Target: Cupin domain-containing protein from Cytophagaceae (possibly a single domain of it)

Target sequence: MKSILLFTIALCLYAPGNLLAQQHAHTTSTGNSEVSFAIIRQQILADKGLENREVKLLIVDFPPNSTSTAHRHPCPTFGYVLEGEIESVFEGKTYLYKKGDSFYEETNGLHSSARNNHPTAPAKLLVFFLAEKGKPTSVPEKK

Starting minibinder: MVIVRVKNVTVESARNAAEQVKERMRERGLDGIEYEVEREGDEVVVTITKDGLTDEDLEDIVLIFNSFWF

This is the structural model for those sequences.
């Protein structure tokens, strides 16, 4: 059932159940202002010293007035602002990033929130994970 | 039934995420989840099935699955 898939993929979204559809087909729901992502590249590394590492490169879209939930990334994480502005609270400090800014978040640091406070304009991040192959890159913060 | 369609991933990685859904839900007392993983064109389609899934179960399934990318 498409409605169930929309609900399931969204984790709060209405679109059917794939990550790309979650980010594009969910736009047909229109009033949904949730943070979403698209996978750009997933690359297993074979270089000496990196044999069990996997790069994940994503676009993360922040609709106007959107906020991510608290989480940790169990891997080194790099970001770059492609569009708009993001307020990030990481390890108890607030950062304001604008288009062209980059940042690094160390492994397992607490990302309390990332938000687009703009009332009408979207924001967009390029996110790079240097992950361990086969392991999650996002862990929700308990409670 | 949950159907997830993803681009730019391998069948192997999607299968790993689905297997982790099955395992973690079993650890929470929900046995009998089955899954199929199939490439359809430029997408990988993951179908996760179990009778009697609650809305909370569906949310947990999506959270676990998506945690492998974001």
């Amino acid at each position: 059932m498409k409605s169930i898939l929309l609900f399931t993929i969204a984790l709060c979204l209405y679109a059917p159940g794939n990550l790309l559809a979650q980010q594009h087909a969910h736009t047909t729901s229109t009033g949904n202002s949730e943070v979403s992502f698209a996978i750009i590249r997933q690359q297993i590394l074979a270089d000496k010293g990196l044999e069990n590492r996997e790069v994940k490169l994503l676009i993360v879209d922040f609709p106007p007035n959107s906020t991510s939930t608290a989480h940790r990334h169990p891997c080194p994480t790099f970001g770059y602002v492609l569009e708009g502005e993001i307020e990030s609270v990481f390890e108890g400090k607030t950062y304001l990033y604008k288009k062209g800014d980059s940042f690094y978040e160390e492994t397992n640091g607490l990302h309390s929130s990332a938000r687009n406070n703009h009332p009408t304009a979207p924001a967009k991040l390029l996110v790079f994970f240097l992950a361990e192959k086969g392991k999650p890159t996002s862990v929700p913060e308990k409670k | 039934m949950v159907i997830v369609r993803v681009k730019n991933v391998t069948v192997e990685s999607a299968r790993n995420a689905a297997e982790q859904v099955k395992e973690r839900m079993r650890e929470r007392g929900l046995d009998g989840i089955e899954y199929e993983v199939e490439r359809e064109g430029d997408e990988v389609v993951v179908t996760i099935t179990k009778d009697g899934l609650t809305d909370e179960d569906l949310e947990d399934i999506v959270l676990i699955f998506n945690s492998f990318w974001f």

All structures and outcomes below were predicted computationally, and none has been tested experimentally.

## Candidate 1

The binder received p.Val6Ile in its first strand and p.Gln20Trp in its first helix. The starting design could not be placed reliably on the target, so neither old residue had known contacts. The pair was predicted to improve binding and became the reference. Ile6 grazed target Ile39, and Trp20 lay against target Pro136. Aromatic rings pack well on proline, although neither substitution was tested alone.

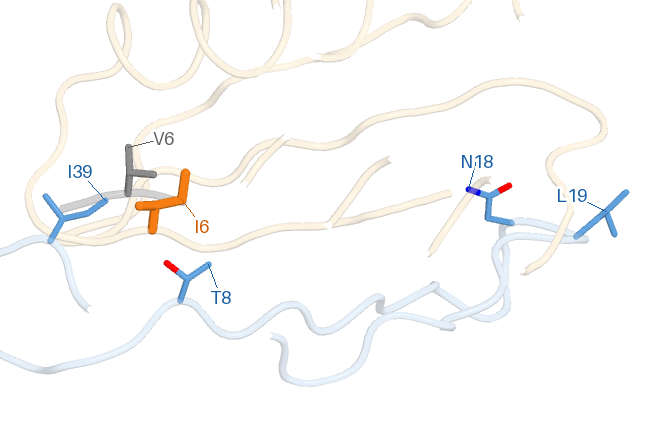
p.Val6Ile with target Thr8, Asn18, Leu19 and Ile39; close-ups show old side chains in gray, new ones in orange and target residues in blue. Dashes in these pictures mark polar contacts in a single prediction; the text follows the consensus of the predictions, so the two can differ.

## Candidate 2

Both p.Val62Ile and p.Phe68Leu fell in the second helix. Val62 had brushed target Thr28. Phe68 had packed along target Gly134, Lys135 and Pro136, its backbone hydrogen-bonding to target Lys56 and Thr137. The candidate ranked far worse and was dropped. No reliable placement remained, perhaps because leucine could not cover that loop as a flat ring did.

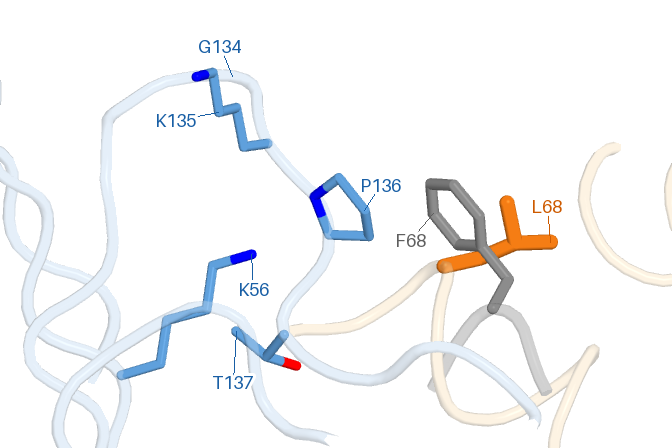
p.Phe68Leu with target Lys56 and Gly134 to Thr137.

## Candidate 3

The binder's C-terminal end received p.Ser67Tyr, p.Phe68Tyr and p.Phe70Tyr. Ser67 had paired backbones with target Ser138, Phe68 had lain on target Gly134 to Pro136, and Phe70 had contacted target Phe37, Leu58, Val60, His73 and Phe129. The modelled interaction got stronger, giving a new reference.

In a shifted pose, Tyr67 packed on target Ser138 and Pro140 and extended the backbone pairing to Thr137. Tyr68 added hydrogen bonds to target Glu54 and the Gly134 backbone, while Tyr70 kept most of its hydrophobic site. Tyrosine's combination of ring and hydroxyl probably suited this partly polar surface, though the credit could not be divided.

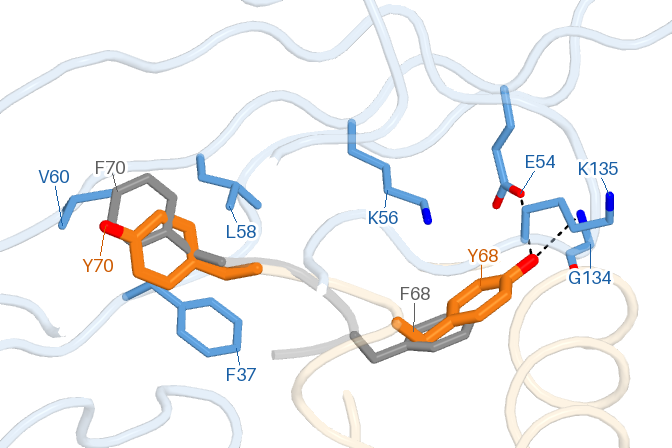
p.Phe70Tyr and p.Phe68Tyr with target Phe37, Glu54, Lys56, Leu58, Val60, Gly134 and Lys135.

## Candidate 4

Here p.Asn66Ala accompanied p.Tyr68Phe in the second helix. Asn66 had only grazed target Ala25 and Phe37, whereas Tyr68 had hydrogen-bonded to target Glu54 and Gly134. The pair was predicted to bind worse and was discarded. The pose moved and Ala66 packed on target Phe37, but Phe68 lacked both of those bonds. The missing hydroxyl was a plausible cause, though not an isolated one.

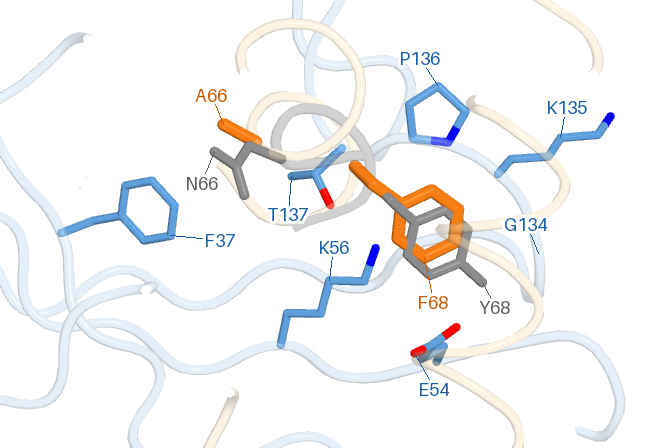
p.Tyr68Phe and p.Asn66Ala with target Phe37, Glu54, Lys56 and Gly134 to Thr137.

## Candidate 5

The substitutions were p.Arg5Tyr in the first strand and p.Ser13Trp in the first helix. Arg5 had contacted target Phe7 and Thr8, and Ser13 had sat against target Gln42 while hydrogen-bonding to Glu54. By the model, this candidate was far less likely to bind, so the reference stood. It had no dependable pose. Tryptophan may have been too bulky for the serine's polar site.

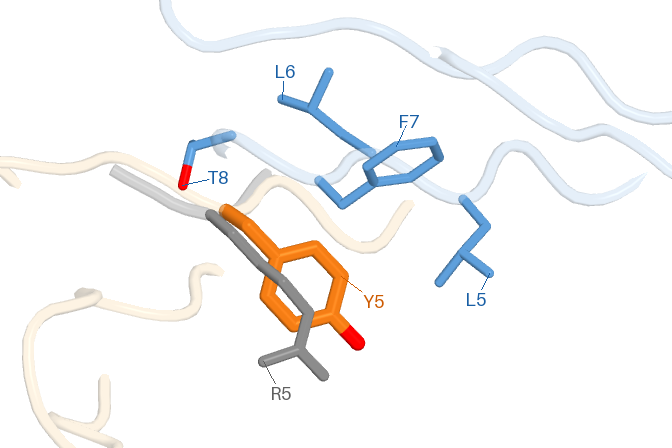
p.Arg5Tyr, laid onto the earlier design's pose, with target Leu5 to Thr8.

## Candidate 6

The second helix received p.Leu58Phe and p.Tyr68Asn. Leu58 had packed on target Lys2 and Ile4, and Tyr68 on target Lys56, Gly134 and Lys135. The pair was predicted to impair binding severely and was not kept. The binder could no longer be placed with confidence. Asparagine can hydrogen-bond but lacks tyrosine's reach and ring, which may have mattered.

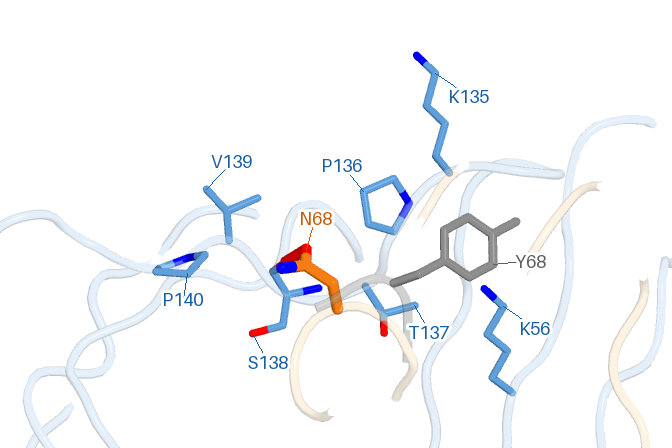
p.Tyr68Asn with target Lys56 and Lys135 to Pro140.

## Candidate 7

This candidate combined p.Thr10Ser in a loop with p.Val62Asp and p.Trp69Tyr in the second helix. Thr10 had hydrogen-bonded to target Gln42, Val62 had no lasting contact, and Trp69 had packed on target Phe37, Ile39 and Lys56. It ranked better and replaced the reference. Ser10 and Tyr69 kept their predecessors' partners, and Asp62 met target His26 as the pose shifted. The smaller ring may have fitted more comfortably, but the contacts singled out no cause.

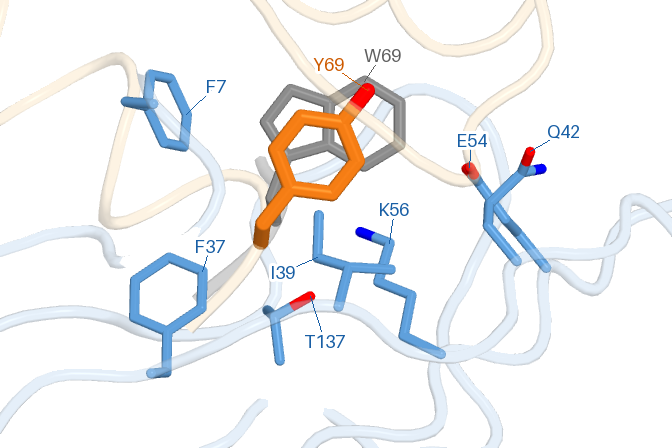
p.Trp69Tyr with target Phe37, Ile39, Lys56 and nearby residues.

## Candidate 8

The only substitution was p.Asn66Val, in the second helix, where asparagine had rested on target Ile4 and Phe37. The candidate was predicted to bind better and was carried forward. Val66 packed on target Phe7 and Phe37, nonpolar neighbours that probably suited it better than they did an amide. The pose shifted and binder Tyr68 lost its bond to target Glu54, suggesting that this bond was dispensable.

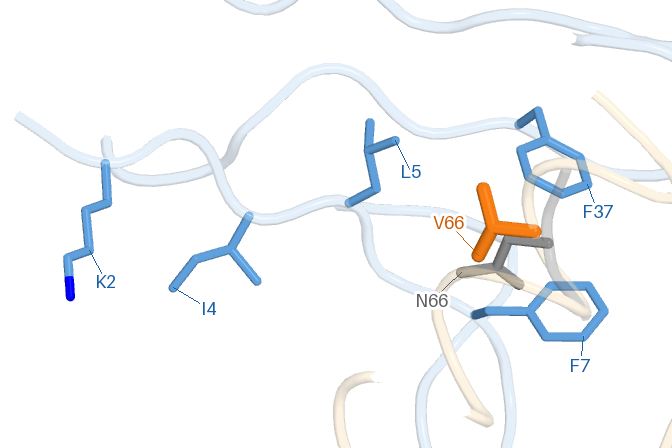
p.Asn66Val with target Lys2, Ile4, Leu5, Phe7 and Phe37.

## Candidate 9

The first strand, following loop and first helix received p.Val4Phe, p.Ser10Asn and p.Glu12Asp, respectively. Val4 had packed on target Phe7 and Ile9, Ser10 had hydrogen-bonded to target Gln42, and Glu12 had lain against target Ile44. The modelled interaction got much weaker, and the reference was retained. In the altered pose, Phe4 found no stable partner, Asn10 held target Gln42 only through its backbone, and the shorter Asp12 scarcely reached target Ile44. Any of these losses could have contributed.

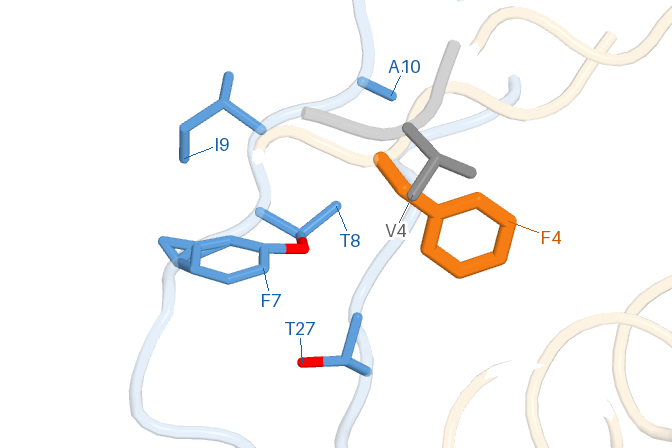
p.Val4Phe with target Phe7 to Ala10 and Thr27.

## Candidate 10

A lone p.Arg24Glu reversed a charge in the first helix, at a residue with no persistent target contact. The candidate ranked far worse and was set aside. Glu24 grazed target Val139 and Lys142, and binder Trp20 and Arg28 gained contacts nearby, but binder Asn8 and Val9 let go of target Ile39. The new charge may have drawn the binder into a less favorable position.

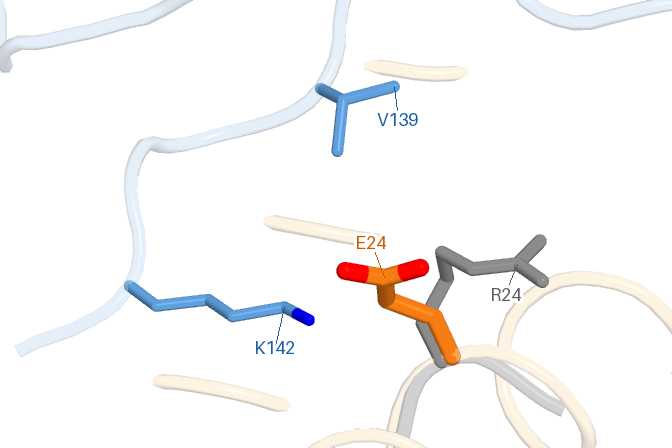
p.Arg24Glu, with the old binder laid onto the new pose, beside target Val139 and Lys142.

## Candidate 11

In this candidate p.Val4Phe was paired with p.Val21Leu in the first helix. Val4 had contacted target Phe7 and Ile9, while Val21 had no regular partner. The pair was predicted to impair binding and was dropped. Neither new residue held onto the target, and binder Tyr69 lost target Phe37 as the pose moved. Phe4 had now lost valine's packing in both settings, suggesting a poor fit.

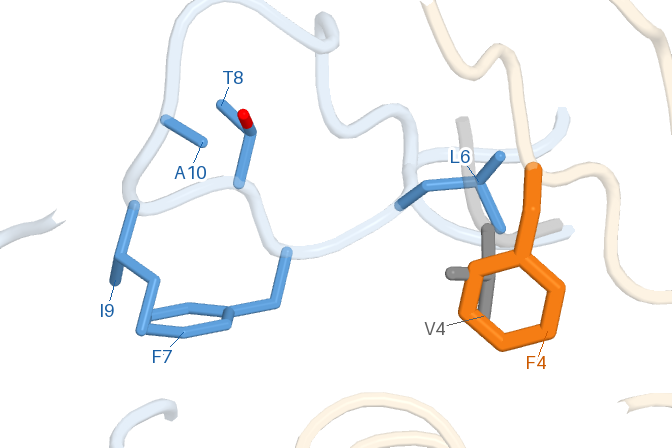
p.Val4Phe with target Leu6 to Ala10.

## Candidate 12

The substitutions were p.Lys50Ala in a loop and p.Leu58Lys in the second helix. Neither old residue was in steady contact with the target in the reference. By the model, the candidate was more likely to bind, and it became the reference. The new residues also stayed clear of the target. The pose shifted, with binder Ile3 reaching target Gly17 and Val66 leaving target Phe37, but the contacts did not explain the gain.

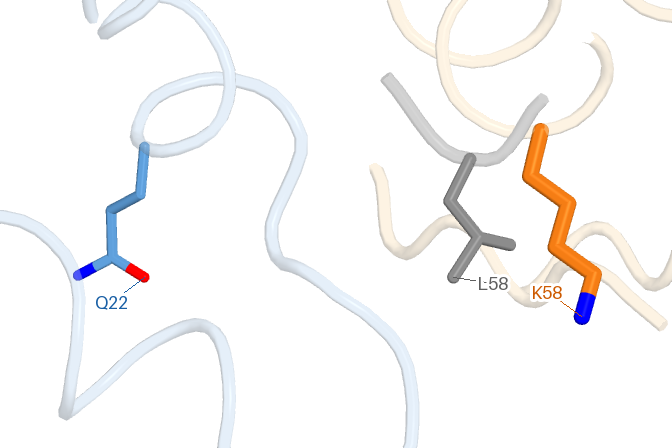
p.Leu58Lys with target Gln22.

## Candidate 13

On its own, p.Tyr69Phe removed a hydroxyl from the second helix, where Tyr69 had packed on target Leu20, Phe37, Ile39 and Lys56. The candidate was predicted to bind worse and was not adopted. In a shifted pose, Phe69 lost target Leu20 but gained a backbone hydrogen bond to Thr137. Tyr69 had shown no hydrogen bond, so its extra length or polarity may have helped seat the ring.

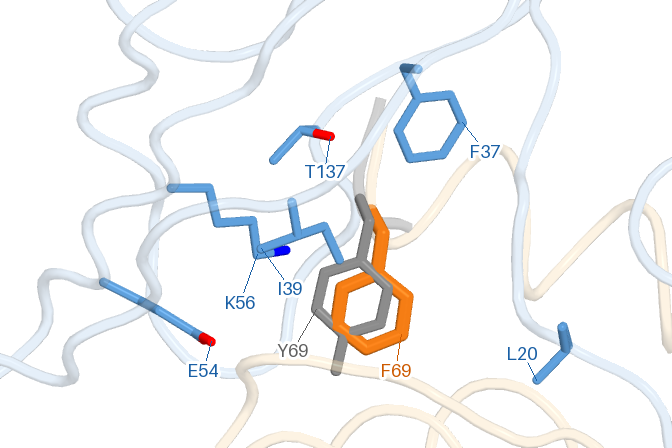
p.Tyr69Phe with target Leu20, Phe37, Ile39, Glu54, Lys56 and Thr137.

## Candidate 14

Neighbouring helix positions received p.Tyr67Phe and p.Tyr68Leu. Tyr67 had packed on target Ser138 and Pro140, Tyr68 on target Gly134 to Pro136, and both had paired backbones with that loop. The modelled interaction got far weaker, leaving the reference unchanged. No credible pose emerged. This echoed candidate 2 and pointed to the lost ring at position 68, though leucine was never tried there alone.

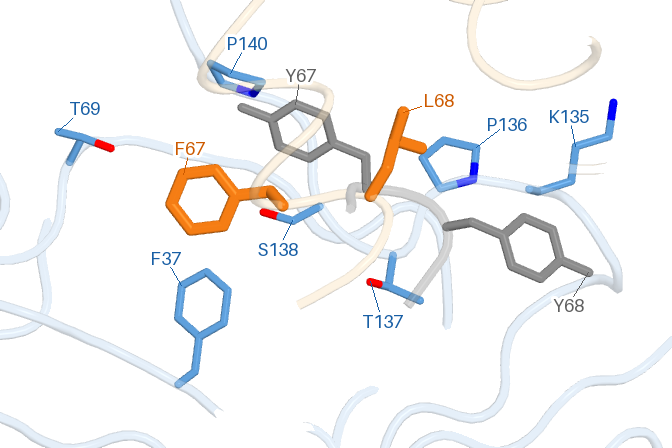
p.Tyr67Phe and p.Tyr68Leu with target Phe37, Thr69, Lys135 to Ser138 and Pro140.

## Candidate 15

A loop substitution, p.Asn8Phe, joined p.Glu12Ile and p.Asn16Ser in the first helix. Asn8 had packed on target Ile39 and hydrogen-bonded to its backbone, Glu12 had rested on target Ile44, and Asn16 had brushed target Ile44, Lys133 and Gly134. The candidate ranked far worse and was discarded. Phe8 moved to target Ile40 and Gln42, Ile12 kept Ile44, and Ser16 grazed only Gly134. Losing the amide's bond to target Ile39 was one possible cause.

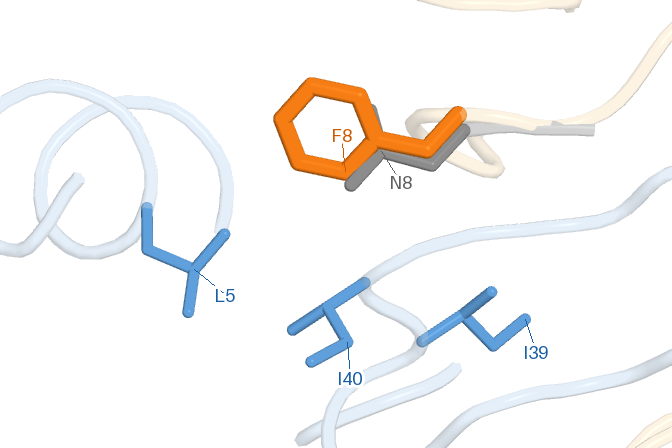
p.Asn8Phe with target Leu5, Ile39 and Ile40.

## Candidate 16

The second helix received p.Asp62Ser and p.Phe65Tyr. Asp62 had lightly contacted target Asn18 and Gln23, and Phe65 target Leu20. The pair was predicted to impair binding greatly and was not kept. Neither new residue had a lasting contact, and the pose moved, costing binder Asn8 and Val9 their packing on target Ile39. The faint original contacts hardly explained so large an effect, which may have been indirect.

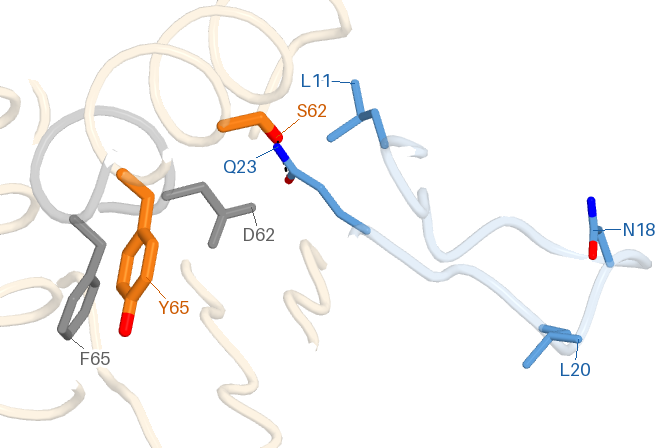
p.Asp62Ser and p.Phe65Tyr with target Leu11, Asn18, Leu20 and Gln23.

## Candidate 17

The substitutions p.Tyr67Ser and p.Tyr69Ile removed two rings from the second helix. Tyr67 had covered target Ser138 and Pro140, and Tyr69 target Leu20, Phe37, Ile39 and Lys56. By the model, the candidate was much less likely to bind, and the reference stayed. It could not be positioned reliably. Earlier designs had held a pose with Ser67, making the branched Ile69 the likelier cause.

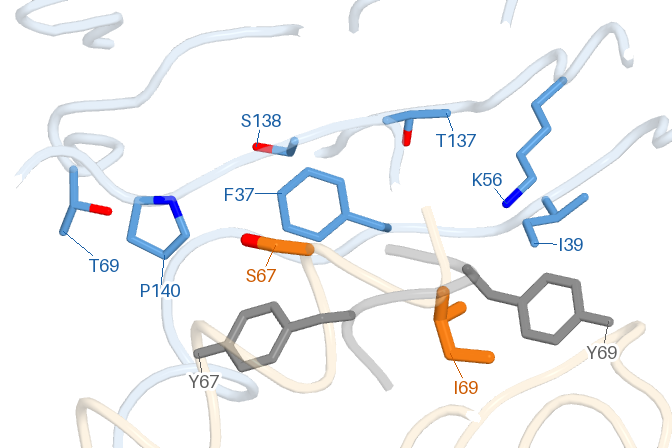
p.Tyr67Ser and p.Tyr69Ile with target Phe37, Ile39, Lys56, Thr69, Thr137, Ser138 and Pro140.

## The final design and what the predictions favor

Candidate 12, which accumulated the substitutions of candidates 1, 3, 7 and 8 along with its own, was the best overall. It was predicted to bind far better than the starting design, with a confidently modelled interface.

Final minibinder: MVIVRIKNVSVESARNAAEWVKERMRERGLDGIEYEVEREGDEVVVTITADGLTDEDKEDIDLIFVYYYY

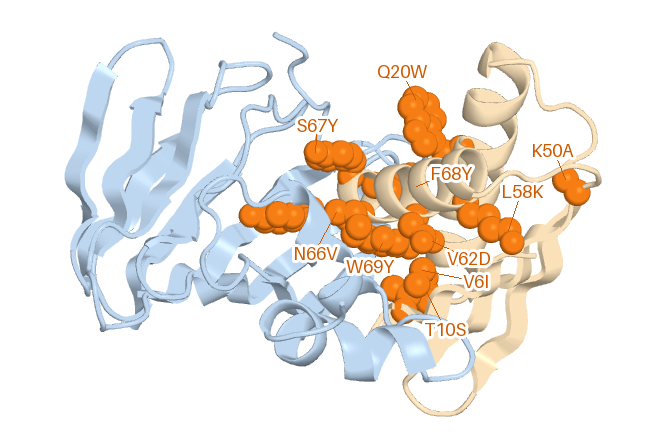
The whole final complex, with the target in pale blue, the binder in pale orange and side chains that differ from the start as orange spheres.

The predictions favor an aromatic C-terminal end, with tyrosines at binder positions 67 to 70. Tyr67 and Tyr68 lay along target Gly134 to Pro140 and paired with its backbone, while binder Trp20 covered Lys135 and Pro136 of the same loop. Tyr69 and Tyr70 packed on the strand surface formed by target Phe37, Ile39, Lys56, Leu58 and Val60. Single substitutions supported tyrosine over phenylalanine at binder position 69 and valine over asparagine at 66.

A second patch appeared to suit compact polar residues: binder Asn8, Ser10 and Ser13 hydrogen-bonded to target Ile39, Gln42 and Glu54, respectively, with the longer Glu12 reaching target Ile44. The binder's first strand ran along target Pro16 to Leu20, but its partners changed between candidates, making that pairing less certain.

The predictions argue against glutamate at binder position 24. On the weaker evidence of combined substitutions, they also disfavor nonaromatic residues at 68 or 69, bulky rings at 4, 8 or 13, and changes that pull the binder away from target Ile39.